A tyrosine in a short loop between helices is the landmark of this site on a bacterial regulatory protein of the LuxR family. Around it lies a mixture of hydrophobic and charged side chains.

The target sequence, which may be a single domain of the protein: MLTDQQAAILPEYGNKRTTPISNAYSVLTKRSIFSKRETEILFWMAEGLTSKEIALKLYVSEHTIINHRKNMQEKSGVPNAVALVSYAIRNGFI

The binder is an antibody Fv, made of the variable domains of a heavy chain (HC) and a light chain (LC). It starts as: VH: QVQLVQSGAEVKKPGESLKISCKGSGYTFTEYGIGWVRQKPGKGLEWVGIILPGNGGTRYSPSFQGLVTFSADKSSSTAYLQWSSLQASDTAIYYCARKPPSLDIDGMDVWGQGTTVTVSS VL: QSVLTQPPSASGTPGQRVTISCSGGSSNIGVLGVNWYQQLPATAPKLLIYNDNKRPSGVSDRFSGSKSGTSASLAISGLQSVDEADYFCAARDRSKGITLFGGGTKLTVL

Co-folded model of the target and the binder:
């Protein structure tokens, strides 16, 4: 099994949905680049919820959600919310 | 200092309407959520739902959907819980509680003193 | 409507360490933070622990929280008579989109 440190050096998967084999390293690791709270936001984004709807689900302000989404896009290097969700799914983060 | 102060005890009959209040002070009211929690006599805590006063968003527990209404008045920093037709089974203490806007604090950090509602014929 | 399971009662003597368990599922405790509330007799609940193991300012370090899998635990060390209260765990449920409370544990200090 891969260690937490080895998970940090796994090769980046592509920008699009890939075969189950390309997701294997992400599934085998316990470590995501996203925090627990970011992962929860990603879960609802994948369910199609808007920032306003997610804020209500999580009992926080819409501004809080918008800021988290912006930060996740920046650290993932993706250009928009659709790409962010796709990136997270391809890497097994959600 | 941060406070939530609730309206006084109510004694009502079945079928009557009721609106109880929860006034926040000592903080920016529109930045925090207001959760409502019911406690029947001798029983535990039940989540009724939450209102986000900043934009009016509401979320109800399925057990309360259609039975109660949340509202808030930003100018008076007051949240409300309302019934259009009370039943005897609504007899309980109703708490309001403040939910911080950040995800780092996932609980309700300040509670009102509770409003006792008694519904009997 | 509690779906988090707590023992209905617990007891201890002054100075002992007592634990209170809270059992949930993979859509709540397994993936989201657990909160603990203390309700002293005839008072409003008070936030005691949030996000599994964090204490708000003003809460004694005699109180600690932990979580393993879908179960959480509140520990009270150096038990005191003023700790006699009802204790409730709570967590959001991701699949239902609501907050769940445990049924509560009445702690008696003997």
């Amino acid at each position: 099994m891969l260690t937490d440190q080895q998970a940090a050096i796994l090769p980046e998967y592509g920008n699009k949905r890939t075969t189950p084999i390309s997701n294997a390293y992400s599934v085998l690791t316990k470590r995501s680049i996203f925090s627990k709270r970011e992962t929860e936001i990603l879960f609802w984004m994948a369910e199609g919820l808007t920032s306003k709807e997610i804020a209500l689900k999580l009992y926080v302000s819409e501004h809080t959600i918008i800021n988290h989404r912006k930060n996740m896009q920046e650290k993932s290097g993706v250009p928009n919310a659709v790409a962010l969700v796709s990136y997270a799914i391809r890497n097994g983060f959600i | 200092q941060v406070q939530l102060v609730q309206s006084g005890a109510e004694v009502k009959k079945p079928g009557e309407s009721l609106k109880i209040s929860c006034k926040g002070s000592g903080y920016t009211f529109t930045e925090y959520g207001i959760g409502w929690v019911r406690q029947k006599p001798g029983k535990g805590l039940e989540w009724v739902g939450i209102i986000l006063p900043g934009n009016g968003g509401t979320r109800y527990s399925p057990s309360f959907q259609g039975l109660v209404t949340f509202s808030a008045d930003k100018s008076s920093s007051t949240a409300y819980l309302q019934w259009s037709s009370l039943q005897a089974s609504d007899t309980a203490i109703y708490y309001c509680a403040r939910k911080p806007p950040s995800l780092d604090i996932d609980g309700m950090d300040v509670w009102g003193q509770g409003t006792t509602v008694t519904v009997s014929s | 409507q509690s779906v988090l399971t707590q023992p209905p009662s617990a007891s201890g003597t002054p100075g002992q360490r007592v634990t209170i368990s809270c059992s949930g599922g993979s859509s709540n405790i397994g993936v989201l933070g657990v909160n603990w509330y203390q309700q002293l007799p005839a008072t409003a609940p008070k936030l005691l622990i949030y996000n599994d193991n964090k204490r708000p300012s003003g809460v004694s370090d005699r109180f600690s929280g932990s979580k393993s899998g879908t179960s959480a635990s509140l520990a009270i060390s150096g038990l005191q008579s003023v700790d006699e209260a009802d204790y409730f765990c709570a967590a959001r449920d991701r699949s239902k989109g609501i907050t769940l409370f445990g049924g509560g544990t009445k702690l008696t200090v003997l």

Numbering runs sequentially along each chain rather than by an antibody scheme, and residues without an HC or LC label belong to the target. Every structure and outcome here comes from computation, not from an assay. Each variant is built on, and compared with, the best design so far, called the working design. The starting design cannot be placed on the target with confidence.

In the variant with phenylalanine in place of HC Pro101, predicted recognition of the target is about equal to that of the starting design. Neither version settles into a reliable pose, so there are no contacts to compare for this CDR-H3 position. The proline stays.

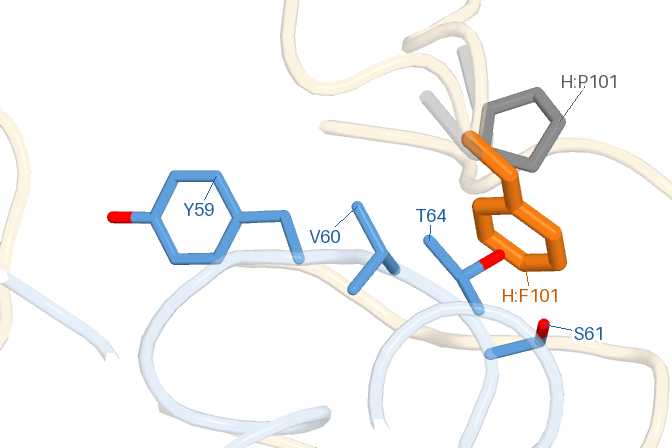
Phenylalanine in place of HC Pro101 near target Tyr59, Val60, Ser61 and Thr64, with the old side chain gray, the new one orange and target residues blue. In every panel, a dashed line is a polar contact in that particular model; only those that persist from model to model count as bonds in the text.

The variant with glutamate in place of HC Asp104 and leucine in place of LC Val31 is predicted to associate far more readily, and becomes the working design. A defined pose now appears. HC Glu104, in CDR-H3, only grazes Arg37, while LC Leu31, in CDR-L1, has no consistent contact. Such sparse contacts do not explain the gain, and neither edit can be credited alone.

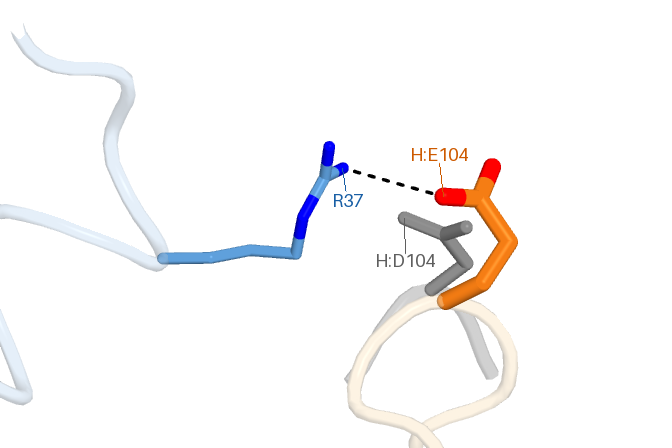
Glutamate in place of HC Asp104, shown with target Arg37.

With aspartate in place of LC Gly97, the binder is predicted to hold the target more firmly. The glycine in CDR-L3 makes no lasting contact, whereas the aspartate rests against Lys57 and forms a salt bridge with it. Giving this lysine a polar partner is the likely benefit. The edit joins the working design.

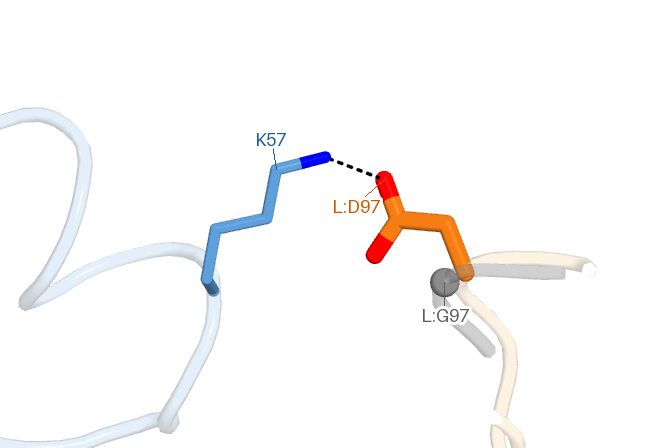
Aspartate in place of LC Gly97, shown with target Lys57.

With asparagine in place of HC Ile50, predicted recognition is far poorer than in the working design. The isoleucine, in CDR-H2, lies against Tyr59, the loop tyrosine, and the variant has no dependable pose. A polar amide is probably a poor substitute for a hydrocarbon surface beside the ring. The isoleucine is kept.

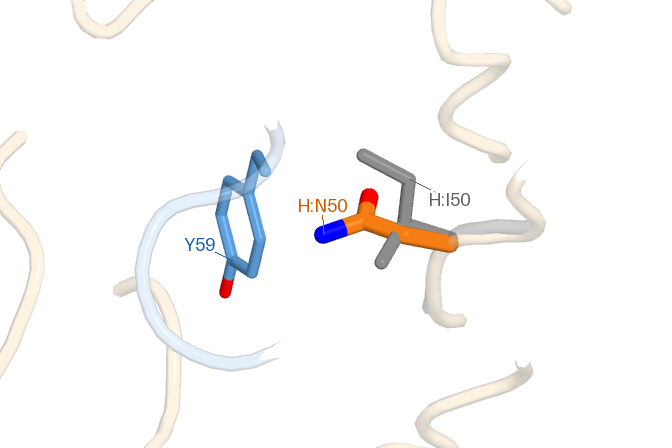
Asparagine in place of HC Ile50 beside target Tyr59, with the variant laid onto the earlier design's pose.

The variant with phenylalanine in place of HC Ile50 is expected to associate far less readily, and is set aside. The new ring still meets Tyr59, but HC Leu52 shifts from Tyr59 to Val60, and HC Pro101 loses its main-chain hydrogen bond with Ser61. Hydrophobicity alone seems insufficient here, as the larger ring appears to disturb the fit around the target loop.

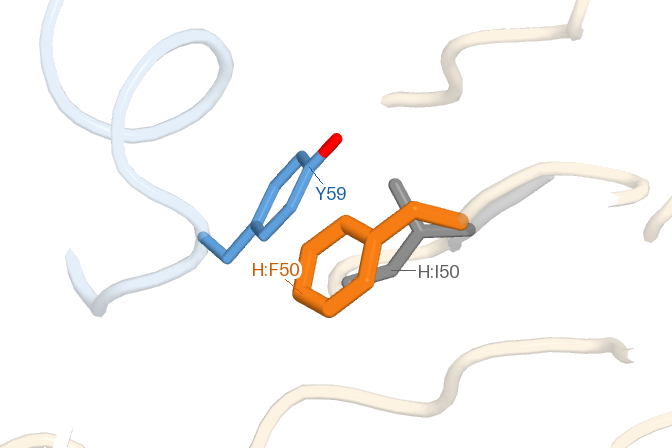
Phenylalanine in place of HC Ile50, shown with target Tyr59.

With valine in place of both HC Leu52 and LC Leu32, the modelled hold on the target is far weaker. HC Leu52, in CDR-H2, sits against Leu56 and Tyr59, while its replacement only skims Leu56 and Val60. In CDR-L1, the contact of LC Leu32 with Glu40 similarly fades, and the HC Pro101 bond to Ser61 also goes. Both valines may lack reach, though their shares of the loss cannot be separated. Both leucines stay.

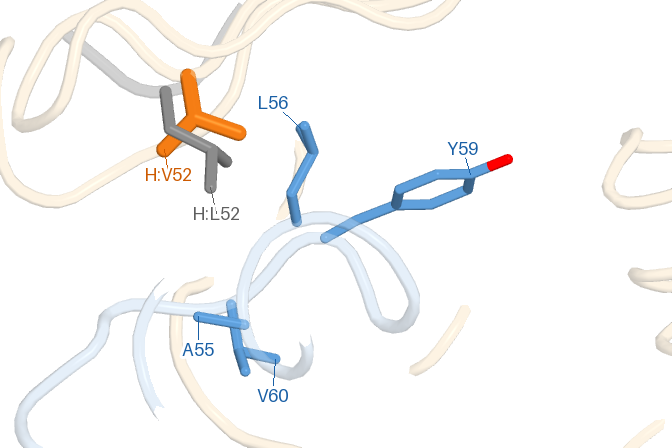
Valine in place of HC Leu52, shown with target Ala55, Leu56, Tyr59 and Val60.

In the variant with alanine in place of HC Leu103 and glycine in place of LC Asn51, predicted recognition is about unchanged. The CDR-H3 leucine lies against Arg37, Ile41, Leu58, Val60 and His68, and alanine retains only Arg37. The faint contact of LC Asn51 in CDR-L2 with Arg37 disappears, as does the HC Pro101 bond to Ser61. The contacts do not explain why these losses cost so little. Neither edit is adopted.

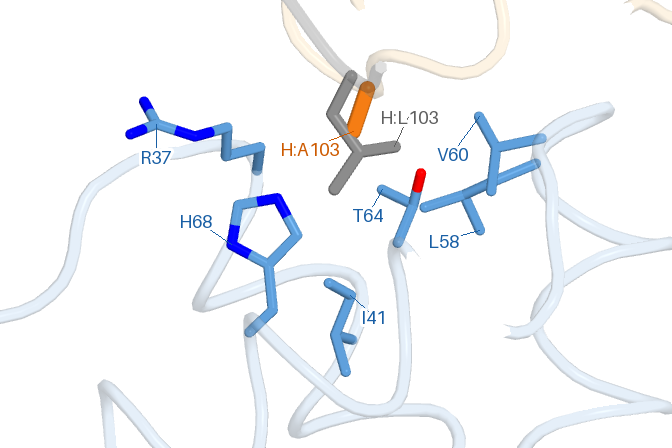
Alanine in place of HC Leu103, shown with target Arg37, Ile41, Leu58, Val60, Thr64 and His68.

The variant with valine in place of HC Leu52 and leucine in place of HC Ser102 is predicted to associate far less readily. No reliable pose remains. Beforehand, HC Leu52 contacts Leu56 and Tyr59, and HC Ser102 in CDR-H3 brushes Val60 and Thr64. Lost reach at the first position, crowding at the second, or both could be responsible. The pair is dropped.

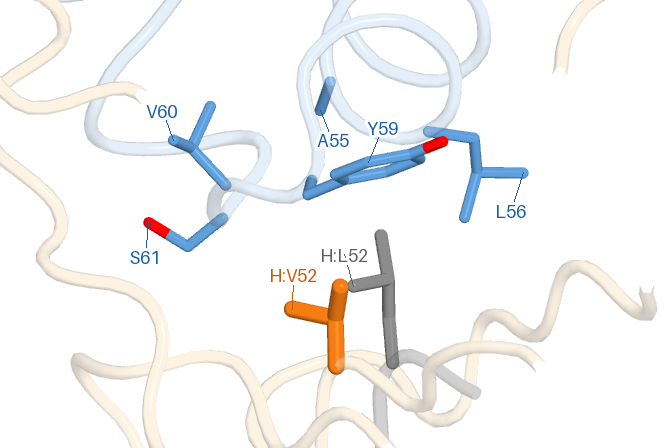
Valine in place of HC Leu52, shown with target Ala55, Leu56, Tyr59, Val60 and Ser61.

With serine in place of LC Asp97, the binder is expected to hold the target about as firmly. A hydrogen bond to Lys57 replaces the salt bridge and the packing. This suggests that the lysine is served by a polar partner whether or not it is charged. With no gain, the aspartate remains.

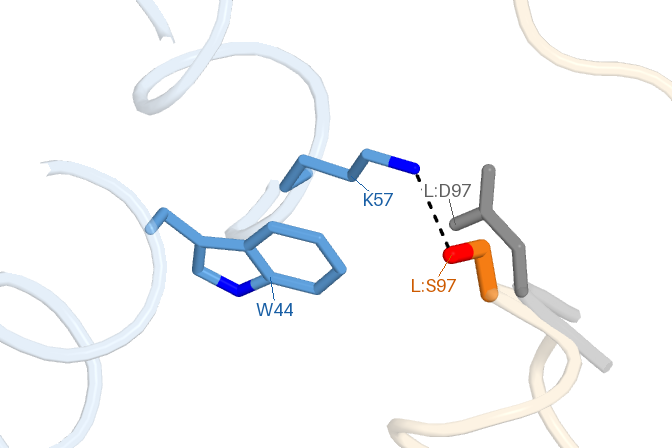
Serine in place of LC Asp97, shown with target Trp44 and Lys57.

In the variant with glutamate in place of LC Asp97 and methionine in place of LC Ile98, computed recognition roughly matches that of the working design. The longer acid keeps the salt bridge to Lys57 and also reaches Trp44. Methionine, like isoleucine, only grazes Tyr59, while LC Thr99 gains a backbone hydrogen bond to that tyrosine. The added contacts bring no clear benefit, and neither edit is carried forward.

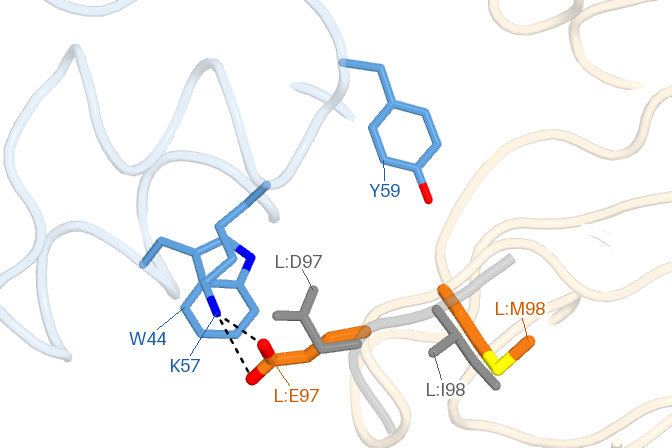
Glutamate in place of LC Asp97 and methionine in place of LC Ile98, shown with target Trp44, Lys57 and Tyr59.

The variant with serine in place of HC Pro100 and leucine in place of HC Glu104 is predicted to associate far less readily. It cannot be placed with confidence, although the original residues make only light contact, the proline with Tyr59 and Val60 and the glutamate with Arg37. Removing the proline may loosen CDR-H3, and removing the acid may forfeit attraction to the arginine, but the pair cannot distinguish these effects. Both originals stay.

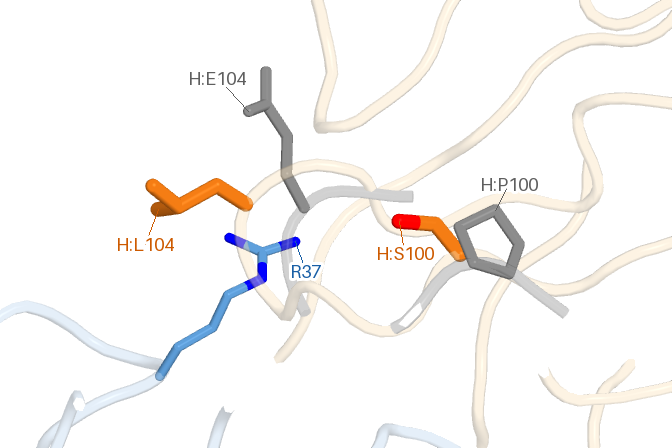
Serine in place of HC Pro100 and leucine in place of HC Glu104, shown with target Arg37.

With phenylalanine in place of HC Lys99 and glutamate in place of LC Arg94, the binder is predicted to hold the target less firmly. The phenylalanine in CDR-H3 contacts Tyr59 as the lysine does. In CDR-L3, the arginine lies on Phe43 and Trp44, whereas the glutamate lies on Ile21 and Trp44. Elsewhere, HC Leu52 trades Tyr59 for Ala55 and Val60, HC Asn55 gains a hydrogen bond to Glu62, LC Leu32 leaves Glu40, and HC Pro101 loses Ser61. The interface seems to shift broadly, with neither edit singled out as the cause, and both are discarded.

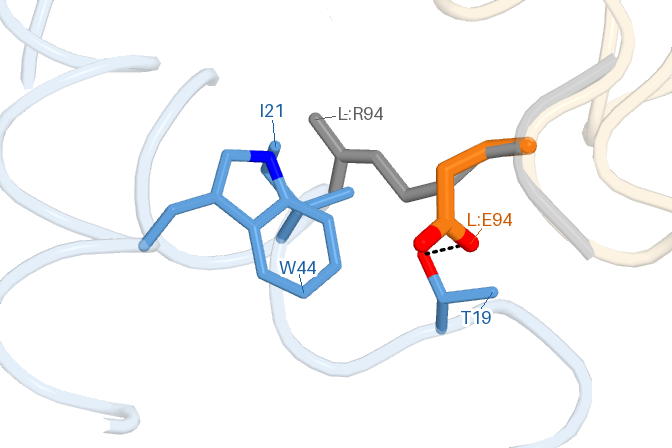
Glutamate in place of LC Arg94 near target Thr19, Ile21 and Trp44, with the old binder laid onto the new pose.

In the variant with isoleucine in place of LC Asn51, predicted recognition improves over the working design. Where asparagine hardly reaches Arg37, isoleucine packs against it, plausibly using the hydrocarbon stretch of the arginine side chain. LC Arg92 also settles against Lys57 and exchanges its packing on Tyr59 for a hydrogen bond. This variant becomes the working design.

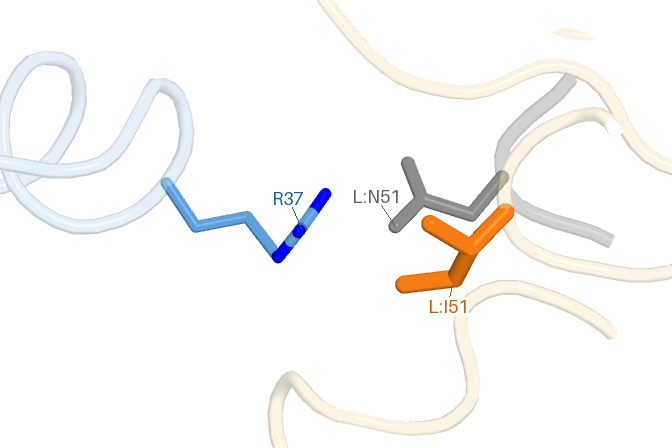
Isoleucine in place of LC Asn51, shown with target Arg37.

The variant with tyrosine in place of HC Leu103 is expected to associate less readily. Tyrosine keeps the contacts with Arg37, Ile41, Leu58, Val60 and His68, but misses Thr64, which the leucine now also reaches. LC Arg92 slips off Lys57. Since alanine is tolerated in the earlier pair, this pocket may object more to extra bulk than to empty space. The leucine is retained.

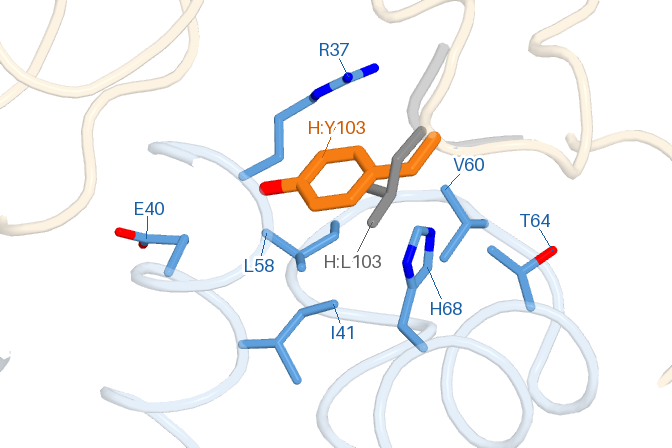
Tyrosine in place of HC Leu103, shown with target Arg37, Glu40, Ile41, Leu58, Val60, Thr64 and His68.

With valine in place of HC Leu52, this time alone, the modelled hold on the target is weaker. Packing against Leu56 and Tyr59 gives way to a glancing touch on Val60. The shorter side chain apparently cannot span the gap, which probably contributes to the losses in both earlier pairs containing this edit. The working design is unchanged.

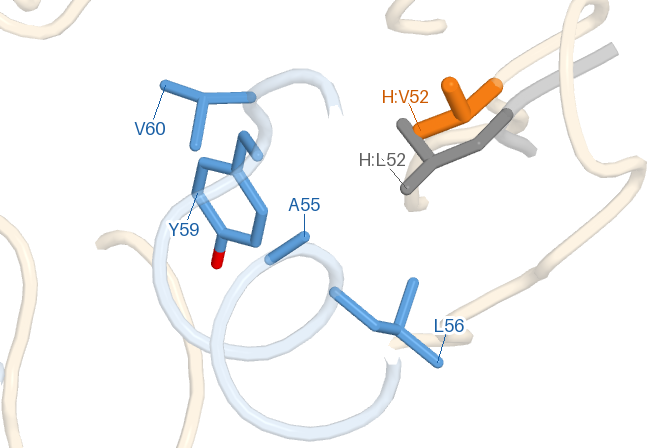
Valine in place of HC Leu52, shown with target Ala55, Leu56, Tyr59 and Val60.

In the variant with arginine in place of HC Ile50, predicted recognition is far poorer. The isoleucine's contact with Tyr59 is replaced by no trustworthy pose at all. Taken with asparagine and phenylalanine, this points to a snug nonpolar space that suits neither polarity nor added bulk. Isoleucine again stays.

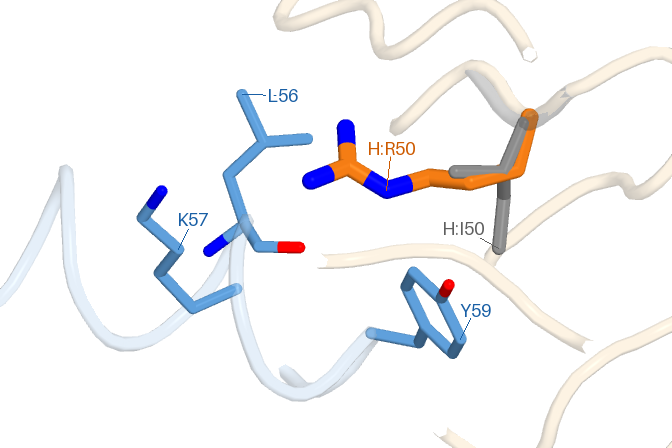
Arginine in place of HC Ile50 near target Leu56, Lys57 and Tyr59, with the variant laid onto the earlier design's pose.

The variant with phenylalanine in place of HC Leu52 is predicted to associate far less readily, and is not kept. The ring contacts Tyr59 and Val60 but gives up Leu56. HC Trp47 and HC Lys99 gain hydrogen bonds to Tyr59, yet HC Arg59 comes close to the like-charged Lys57. Packing is also lost between HC Asn55 and Lys52, LC Ile51 and Arg37, and LC Arg92 and Lys57. With valine seemingly too short, phenylalanine looks large enough to unseat both chains.

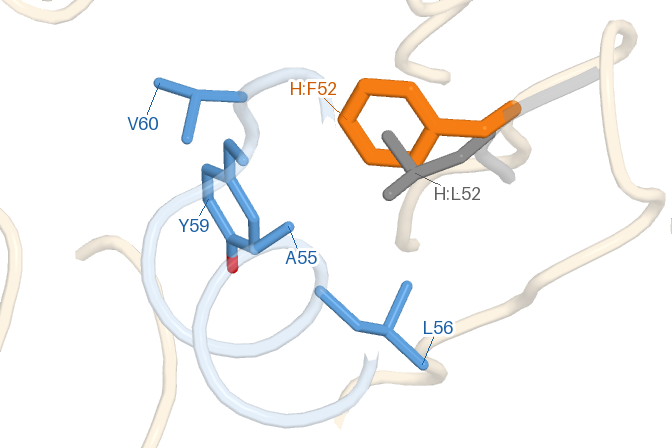
Phenylalanine in place of HC Leu52, shown with target Ala55, Leu56, Tyr59 and Val60.

With valine in place of LC Arg94, the binder is predicted to hold the target far less firmly. In the working design, the arginine forms a salt bridge with Glu40 and lies on Phe43 and Trp44, whereas valine only brushes Tyr25, Glu40 and Trp44. LC Arg92 takes over the salt bridge but leaves Lys57, and LC Leu31 meets Ser22 and Tyr25. HC Leu103 loses Ile41, and LC Ile51 loses Arg37. A long cationic side chain probably suits this acidic and aromatic patch in a way that neither valine nor glutamate can. The arginine stays.

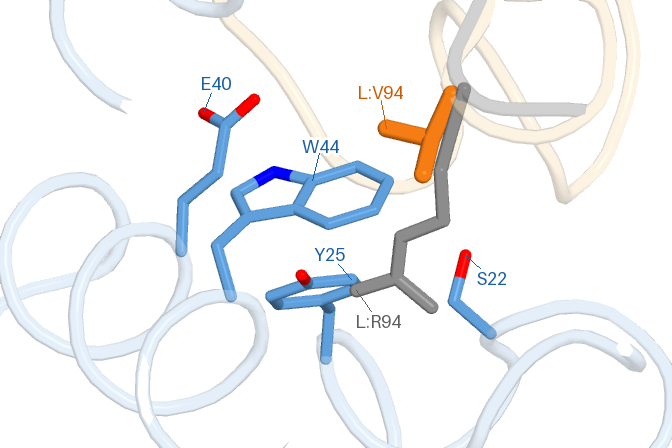
Valine in place of LC Arg94 near target Ser22, Tyr25, Glu40 and Trp44, with the old binder laid onto the new pose.

The best design overall carries HC Glu104, LC Leu31, LC Ile51 and LC Asp97. It has a confidently modelled interface and is predicted to bind far better than the starting design.

Its sequence is: VH: QVQLVQSGAEVKKPGESLKISCKGSGYTFTEYGIGWVRQKPGKGLEWVGIILPGNGGTRYSPSFQGLVTFSADKSSSTAYLQWSSLQASDTAIYYCARKPPSLEIDGMDVWGQGTTVTVSS VL: QSVLTQPPSASGTPGQRVTISCSGGSSNIGLLGVNWYQQLPATAPKLLIYIDNKRPSGVSDRFSGSKSGTSASLAISGLQSVDEADYFCAARDRSKDITLFGGGTKLTVL

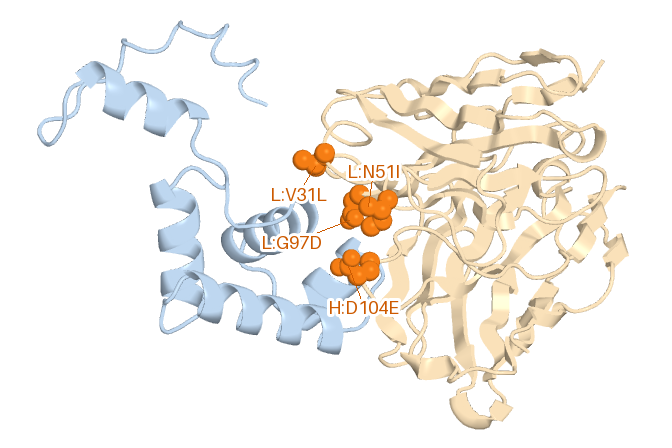
The whole final complex, with the target pale blue, the binder pale orange and side chains that differ from the start as orange spheres.

The predictions favor a binder that closely surrounds Tyr59. HC Trp47, HC Ile50, HC Leu52 and HC Lys99 pack against it, LC Arg92 and LC Thr99 hydrogen-bond to it, and the backbone of HC Pro101 bonds to nearby Ser61 and Thr64. Medium-sized aliphatic side chains are preferred, with isoleucine at HC 50 and leucine at HC 52, where it also reaches Leu56.

Beyond the loop, the models favor arginine at LC 94 for Glu40, Phe43 and Trp44, and a polar partner for Lys57 at LC 97, where aspartate, serine and glutamate fare similarly. Arg37 is best met by isoleucine at LC 51, with HC Leu103 in the adjoining pocket. HC Glu104 and LC Leu31 are supported only as a pair. The edits to avoid, by these predictions, are aromatic rings at HC 50, 52 and 103, polar or charged residues at HC 50, shortening of HC Leu52, and loss of the arginine at LC 94.